# A nanobody against methionyl-tRNA formyltransferase

The target is methionyl-tRNA formyltransferase from Atopobiaceae, possibly just one domain of it. This enzyme formylates the methionine on initiator tRNA. The site is mostly loops, with helices and strands at its edges.

Target sequence: MAAYGCILPDELLDMFPLGCVNVHASLLPRWRGAAPIQRAVLEGDELAGASIMRVVHELDAGAYCAQVSTAVAGKTSSELLDELGHLGAEALVEAIGRIADGTAVWTEQDESLVTYAHKIEKAEMRLDPADGALVNVRRVLASTDAAPARCEVAGKGVRLMRARTCDDAVAAGEVLVSHGRVALGCADGALEVLDVKPDGKREMQASAWAAGLRADHLAWGRI

Starting nanobody: QVQLVQSGGGLVQAGGSLRLSCAASVRNFGMFYFGWYRQAPGKQRELVADIIGKDNARYADSGKGRFTISRDNAKNTVYLQMNRLKPEDTAVYYCHAEFPKLPGEEAWGQGTQVTVSS

Predicted structure:
């Protein structure tokens, strides 16, 4: 039986002589807890992954018997979830076979390497010109409907759906609109908006959004 | 399924201390995220502190250095120690428990009023 993040009492765990396993979406011991994929994106990890792990009484503390990984750079948390869902499912099927025939090899987590993925709060996902461009881009890439990467641009709330760092010279809190591109100035550089969802409107490309931005001194800020 | 019973709170002078307690009715206490949130009148509920695993704590800037979250696994109880209280700490404080793998599996305590007078 594979336990998918459910809480199991000691009596139920004792009913399964092979134990219970979980597919945890991190490269344990890194990112125990909730939202491990979003934390990998926010922290700029090189790799994200999934671990096939034993369910124990402490959250995500069990030994693991298989891991799979993929590169993080440039991907959204949604894209990573999809990739790791496929990779993790394949790893799980193979691991179940090895667990059932007693050939699985279990690795205990090294407690000195543990990191925790605390719950993603809406406030930490807000975009802020006082933060660096890369930090803000990582928030955009880690954004979800539940914790969106939002800001205020020209007095209106928006969610950035895709962005990248860029070389445009834009002061923190300033907005540069040029040739259908929109760049937002940050503390140590700028980010280019690629896709945006203005409050009350559908998601659109930055070029369409740029056509509606009209001001001598456009500004953006934390909402 | 999870029930949280809060205690503590009340009226205190600025600079004083309070300890909030939250007893959880759960068998696998170590698998839950626990946190303290607060809501001042006219404001949104905000995180004060949370704790996962044995002792991994996170604090909001508003209480960092003054507030301490802890847990006692033998008593299934989470605490918030609040020191050097300020009038802006006045709010209803809520204990929260969540199973992080299943977002719909959460519980809130009933809330306790903390009032800090100058």
């Amino acid at each position: 039986m594979a336990a998918y993040g459910c809480i199991l009492p000691d009596e139920l765990l004792d009913m399964f002589p092979l134990g219970c396993v979980n597919v945890h979406a991190s490269l344990l011991p890194r990112w125990r807890g909730a939202a491990p994929i979003q934390r990998a994106v926010l922290e700029g990890d090189e790799l994200a992954g999934a671990s096939i792990m034993r369910v124990v009484h402490e959250l995500d503390a069990g030994a693991y018997c298989a891991q799979v990984s993929t590169a993080v750079a440039g991907k959204t948390s949604s894209e990573l979830l999809d990739e790791l869902g496929h990779l993790g499912a394949e790893a799980l099927v193979e691991a179940i076979g090895r667990i059932a025939d007693g050939t699985a090899v279990w690795t205990e987590q090294d407690e000195s390497l543990v990191t925790y993925a605390h719950k993603i709060e809406k406030a930490e996902m807000r975009l802020d010109p006082a933060d660096g461009a890369l930090v803000n881009v990582r928030r955009v890439l880690a954004s979800t409907d539940a914790a969106p990467a939002r800001c205020e641009v020209a007095g209106k709330g928006v969610r950035l759906m895709r962005a990248r760092t860029c070389d445009d010279a834009v002061a923190a809190g300033e907005v540069l609109v040029s040739h259908g591109r929109v760049a937002l100035g940050c503390a140590d550089g700028a980010l280019e908006v690629l896709d945006v969802k203005p409050d009350g409107k559908r998601e659109m490309q930055a070029s369409a959004w740029a056509a509606g931005l009209r001001a001598d001194h456009l500004a953006w800020g934390r909402i | 399924q999870v029930q949280l019973v809060q205690s503590g709170g009340g009226l205190v002078q600025a600079g004083g201390s309070l300890r909030l307690s939250c007893a959880a009715s759960v068998r696998n206490f170590g698998m839950f995220y626990f946190g303290w949130y607060r809501q001042a009148p006219g404001k949104q509920r905000e995180l004060v502190a949370d704790i996962i695993g044995k002792d991994n704590a996170r604090y909001a800037d508003s209480g960092k250095g003054r507030f301490t979250i802890s847990r006692d696994n033998a008593k299934n109880t989470v605490y918030l120690q609040m020191n050097r209280l300020k009038p802006e700490d006045t709010a209803v404080y809520y204990c929260h428990a969540e199973f992080p793998k299943l977002p719909g599996e959460e519980a809130w305590g009933q809330g306790t009023q903390v009032t800090v007078s100058s």

Numbering runs sequentially along each chain, without an antibody scheme. All structures and outcomes here are computed, and none has been checked by experiment.

At the start, CDR1 reaches from target L8 and E11 across to A34 and L59, CDR2 lies against target Y116 and H118, and CDR3 approaches target D60. Each design is compared with the baseline, the best so far. Changes always refer to the nanobody.

## The loops around target D10 and D60

The first design combines N28S in CDR1 with K54R in CDR2. N28 packs against target I7 and L8 and hydrogen-bonds to the L8 backbone; K54 has no consistent partner. Predicted affinity is essentially unchanged. The serine bonds to target D10 and H57 instead, apparently an even trade, and the arginine only grazes target E58.

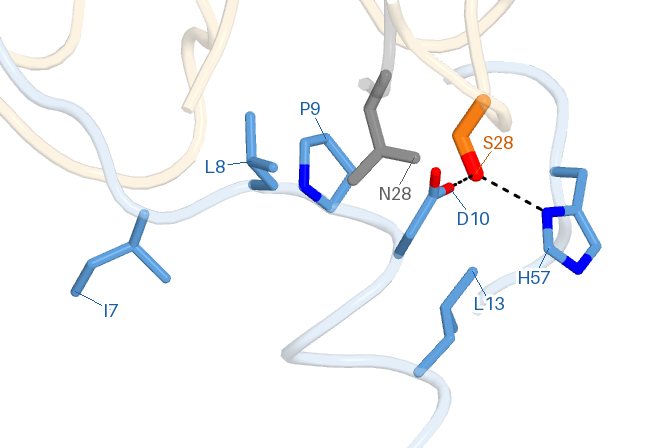
N28S near target L8, D10 and H57, with the old side chain gray, the new one orange and target residues blue. Only one of the repeated predictions is pictured each time, with dashes for its possible hydrogen bonds; the text counts only contacts that most of the models share.

K101Y replaces a CDR3 lysine that hydrogen-bonds to target H24 and forms a salt bridge with D60. The modelled interaction gets stronger, and this becomes the baseline. The tyrosine packs against target N22 and L59 and bonds to D60, including its backbone. The ring probably helps by covering nonpolar surface while retaining a polar link. The pose also shifts, giving binder G30 a backbone bond to target L59.

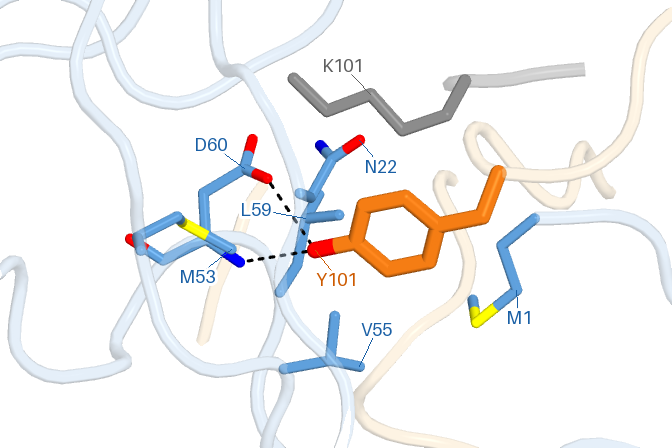
K101Y among target N22, L59 and D60, with the old binder laid onto the new pose.

L102R alters the adjacent CDR3 residue, which has no stable contact. Computed binding stays level. The arginine merely brushes target L8 and P9, which offer its charge no partner.

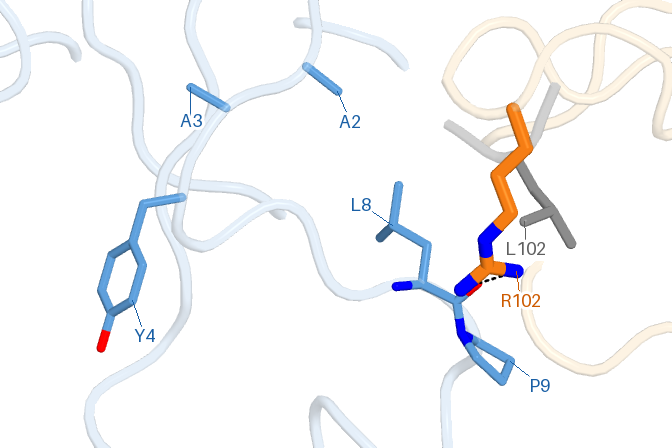
L102R beside target L8 and P9.

R27H and N28Y come together in CDR1, where R27 forms a salt bridge with target D10, and N28 touches P9 and bonds to D10 and H57. The design scores about the same as the baseline. The histidine gives up the bridge, while the tyrosine spreads over target P9, D10, L13 and H57, so loss and gain may cancel.

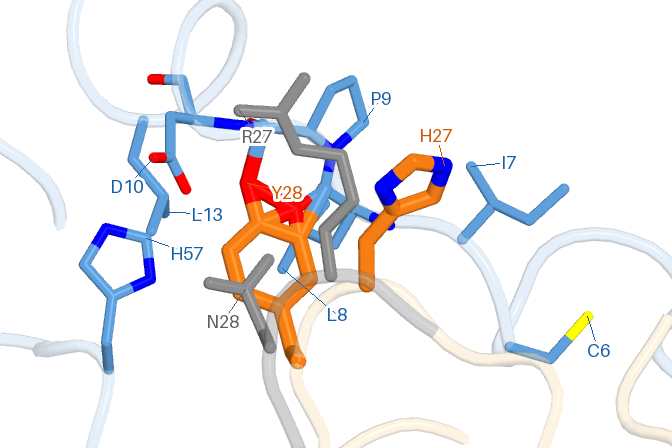
R27H and N28Y near target P9, D10, L13 and H57.

## The faces opposite target H118 and L59

D50N changes a CDR2 residue bonded to target H118, and E105R a CDR3 residue that skims target Y4 and G5. Predicted affinity is lower. The asparagine keeps the bond, the arginine finds no partner, and binder R58 loses its bond to the target K119 backbone. Both changes make the nanobody more positive, which may be unfavorable near target K119, but neither is isolated.

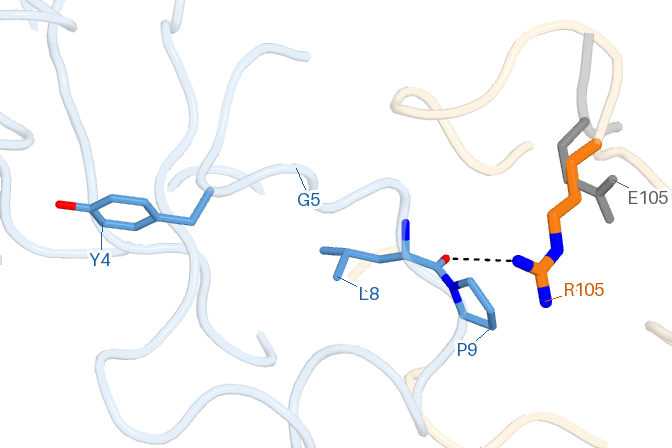
E105R near target Y4 and G5.

M31N and Y33S shrink two CDR1 side chains. M31 rests on target P9, V56 and H57; Y33 covers target G33, A34 and L59 and bonds to the G33 and A34 backbones. Computed binding goes up, and both changes are kept. The asparagine bonds to the backbone of target V56 and H57, whereas the serine hardly reaches L59. An amide suits exposed backbone, though removing the bulky ring could also contribute.

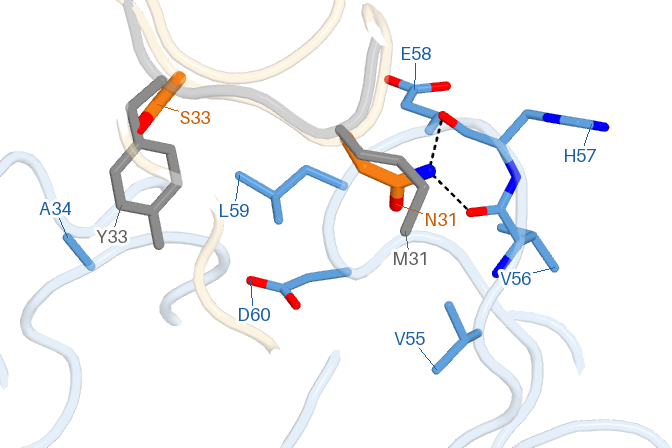
M31N and Y33S beside target A34, V56, H57 and L59.

N56R and A57R put two arginines into CDR2. N56 lies on target Y116 and bonds to H118, which A57 only grazes. This design scores far below the baseline. Its placement is too uncertain to read contacts from, but two long, positive side chains may crowd this face.

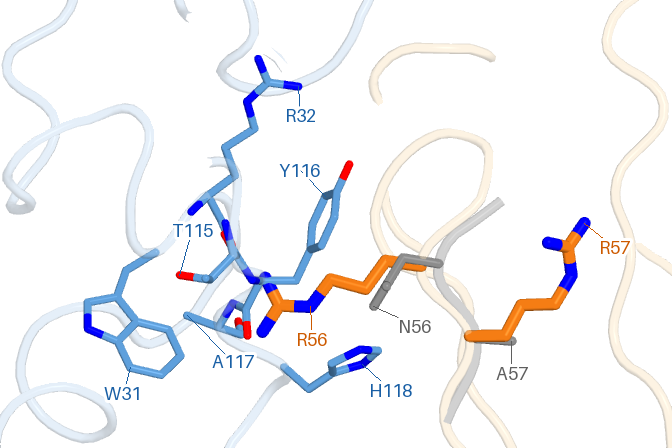
N56R and A57R near target Y116 and H118, with the variant laid onto the earlier design's pose.

R58I in CDR2 is paired with Y101W in CDR3. R58 packs against target H118, bonds to the K119 backbone and forms a salt bridge with E124; Y101 touches target N22, M53, V55 and L59 and bonds to D60. The modelled interaction gets much weaker, and no reliable pose emerges. Isoleucine cannot make the arginine's polar links, and tryptophan is larger than tyrosine and lacks its hydroxyl; either could be responsible.

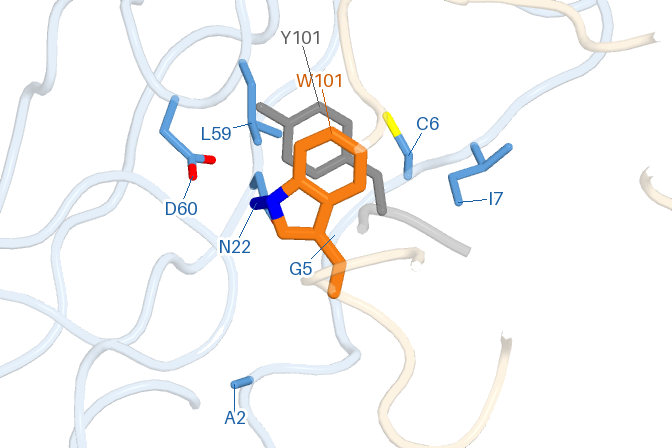
Y101W near target N22, L59 and D60.

Next come S33I in CDR1 and N56S in CDR2. S33 has only a glancing contact with target L59, and N56 still engages target Y116 and H118. Predicted affinity is much higher, making this the baseline. The isoleucine packs against target G33, A34 and L59, and the new serine preserves the asparagine's contacts. Binder N31 gains a bond to the target L59 backbone, and binder R58 a salt bridge with target E121. Filling a nonpolar patch with less bulk than tyrosine is a plausible explanation, though the two changes share the credit.

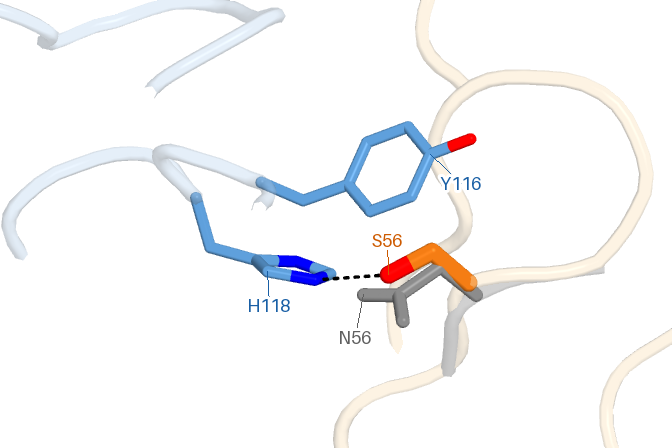
N56S against target Y116 and H118.

## CDR3 and the neighboring loops

L102I and E105Y alter CDR3 where L102 now touches target C6 and L8, and E105 touches C6. Computed binding holds steady. The isoleucine just reaches target I7 and the tyrosine has no lasting contact, suggesting that the original packing contributes little.

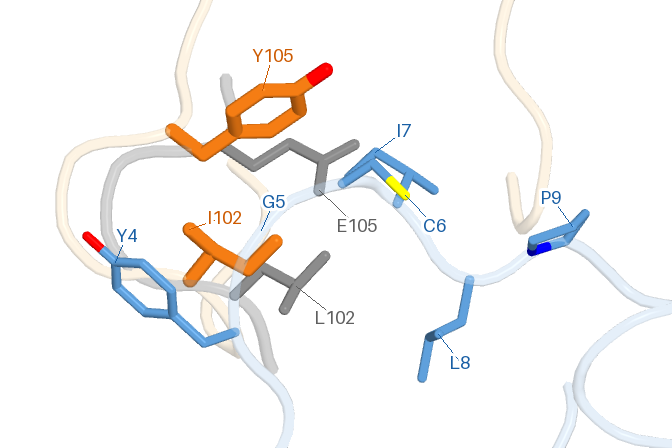
L102I and E105Y near target C6, I7 and L8.

F32Y, at a CDR1 position without a regular partner, accompanies E105Y, again replacing the glutamate on target C6. The design scores level with the baseline. Both tyrosines settle against target P9 while binder N28 loses P9 and D10, so contacts seem simply to be redistributed.

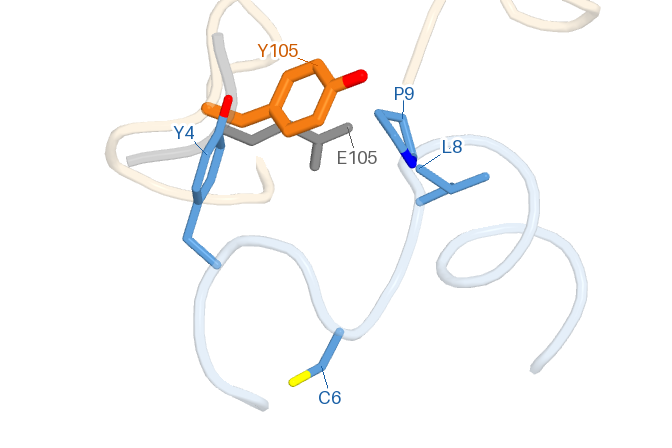
E105Y beside target C6 and P9.

I52T changes a CDR2 residue packed against target G33, Y116 and H118, while Y101L replaces the CDR3 ring that covers target N22, V55 and L59 and bonds to D60. Computed binding goes down sharply. The model cannot place this nanobody with confidence. Threonine offers less nonpolar surface and leucine has no polar tip for target D60, but their effects cannot be separated.

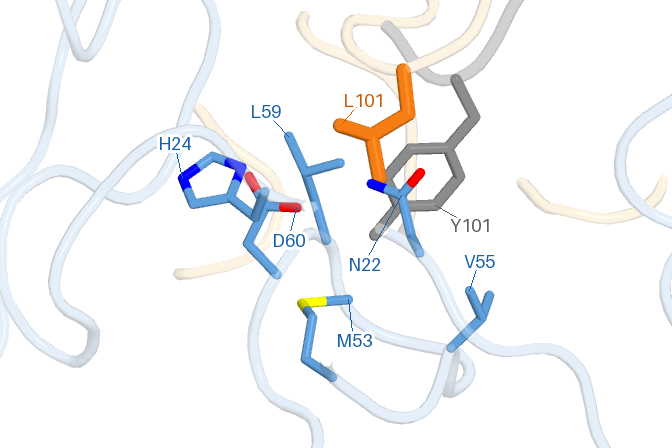
Y101L near target N22, L59 and D60, with the variant laid onto the earlier design's pose.

K54T in CDR2 comes with E98Y in CDR3. K54 now makes a backbone bond to target E58, and E98 lightly touches target A34 and K119. The modelled interaction is about as strong as before. The tyrosine packs against target A34, but the threonine only skims E58 and binder N28 loses P9 and D10, perhaps offsetting that gain.

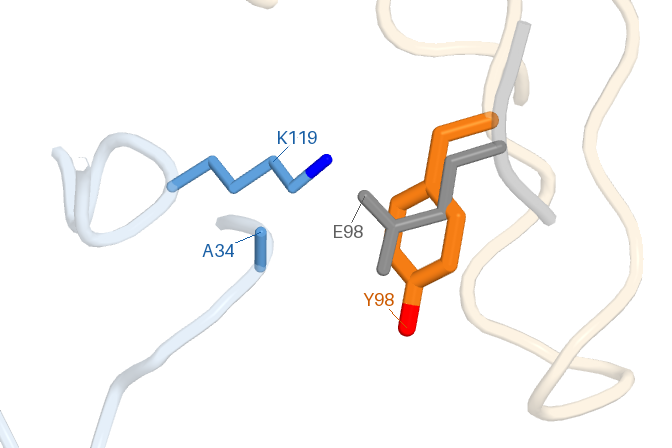
E98Y near target A34 and K119.

A57M enlarges a CDR2 residue at the fringe of target H118, and E105L replaces the CDR3 glutamate touching target C6. Predicted affinity shows no clear change. The methionine still only brushes H118 and the leucine moves to target P9; both positions appear peripheral.

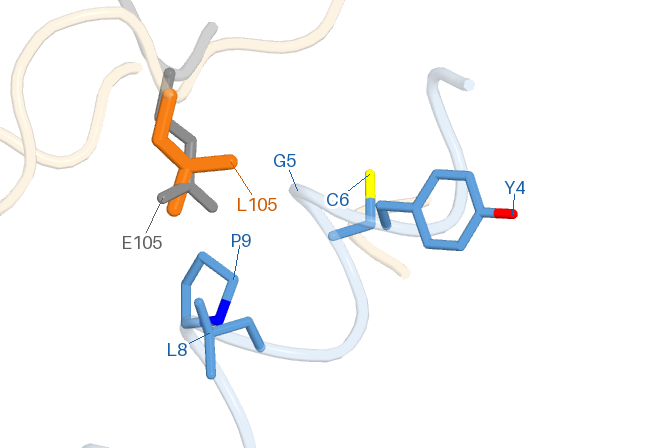
E105L near target C6 and P9.

N28D and E105A change the CDR1 asparagine on target P9 and D10 and the CDR3 glutamate on target C6. Computed binding is much the same. The aspartate only grazes target G5 and H57 and the alanine loses contact, suggesting that the old contacts are dispensable.

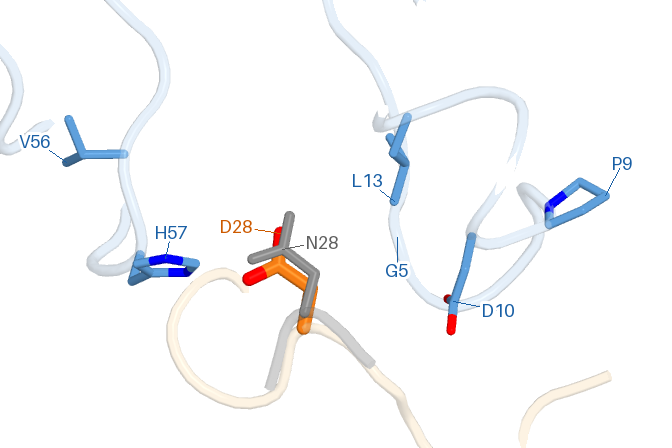
N28D near target G5, D10 and H57.

## What the target wants

The best design overall is the baseline established by S33I and N56S. It differs from the start by M31N, Y33I, N56S and K101Y, has much higher predicted affinity, and is confidently placed.

Final nanobody: QVQLVQSGGGLVQAGGSLRLSCAASVRNFGNFIFGWYRQAPGKQRELVADIIGKDSARYADSGKGRFTISRDNAKNTVYLQMNRLKPEDTAVYYCHAEFPYLPGEEAWGQGTQVTVSS

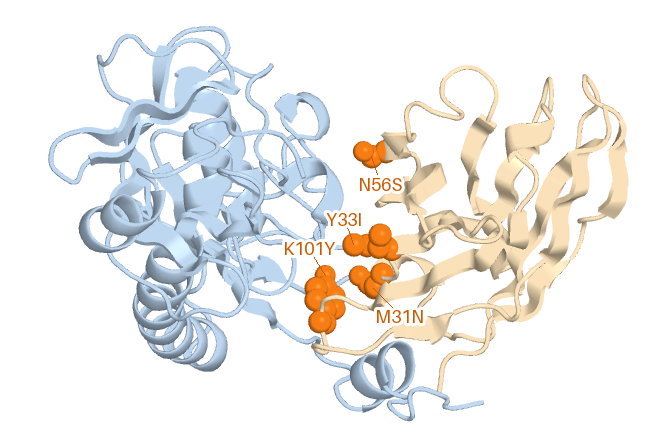
The final complex, target pale blue and nanobody pale orange, with side chains that differ from the start as orange spheres.

The predictions favor an interface built around target L59 and H118. At binder position 101 they favor tyrosine, which covers L59 and bonds to target D60; this is the only improvement traced to a single change. Near it, they favor a compact hydrophobic side chain at binder 33 for target G33, A34 and L59, and an amide at binder 31 for the target's V56 and L59 backbones.

On the H118 face, the favored arrangement has a small polar residue at binder 56, with D50 for hydrogen bonding, I52 for packing and R58 for salt bridges to target E121 and E124.

The combinations to avoid are arginines at binder 56 and 57, R58I with Y101W, I52T with Y101L and, less severely, D50N with E105R, although no member of these pairs can be blamed alone. Binder positions 27, 28, 32, 54, 98 and 102 accept the substitutions tried, as does 105 with tyrosine, leucine or alanine, but none of those designs clearly raises predicted affinity.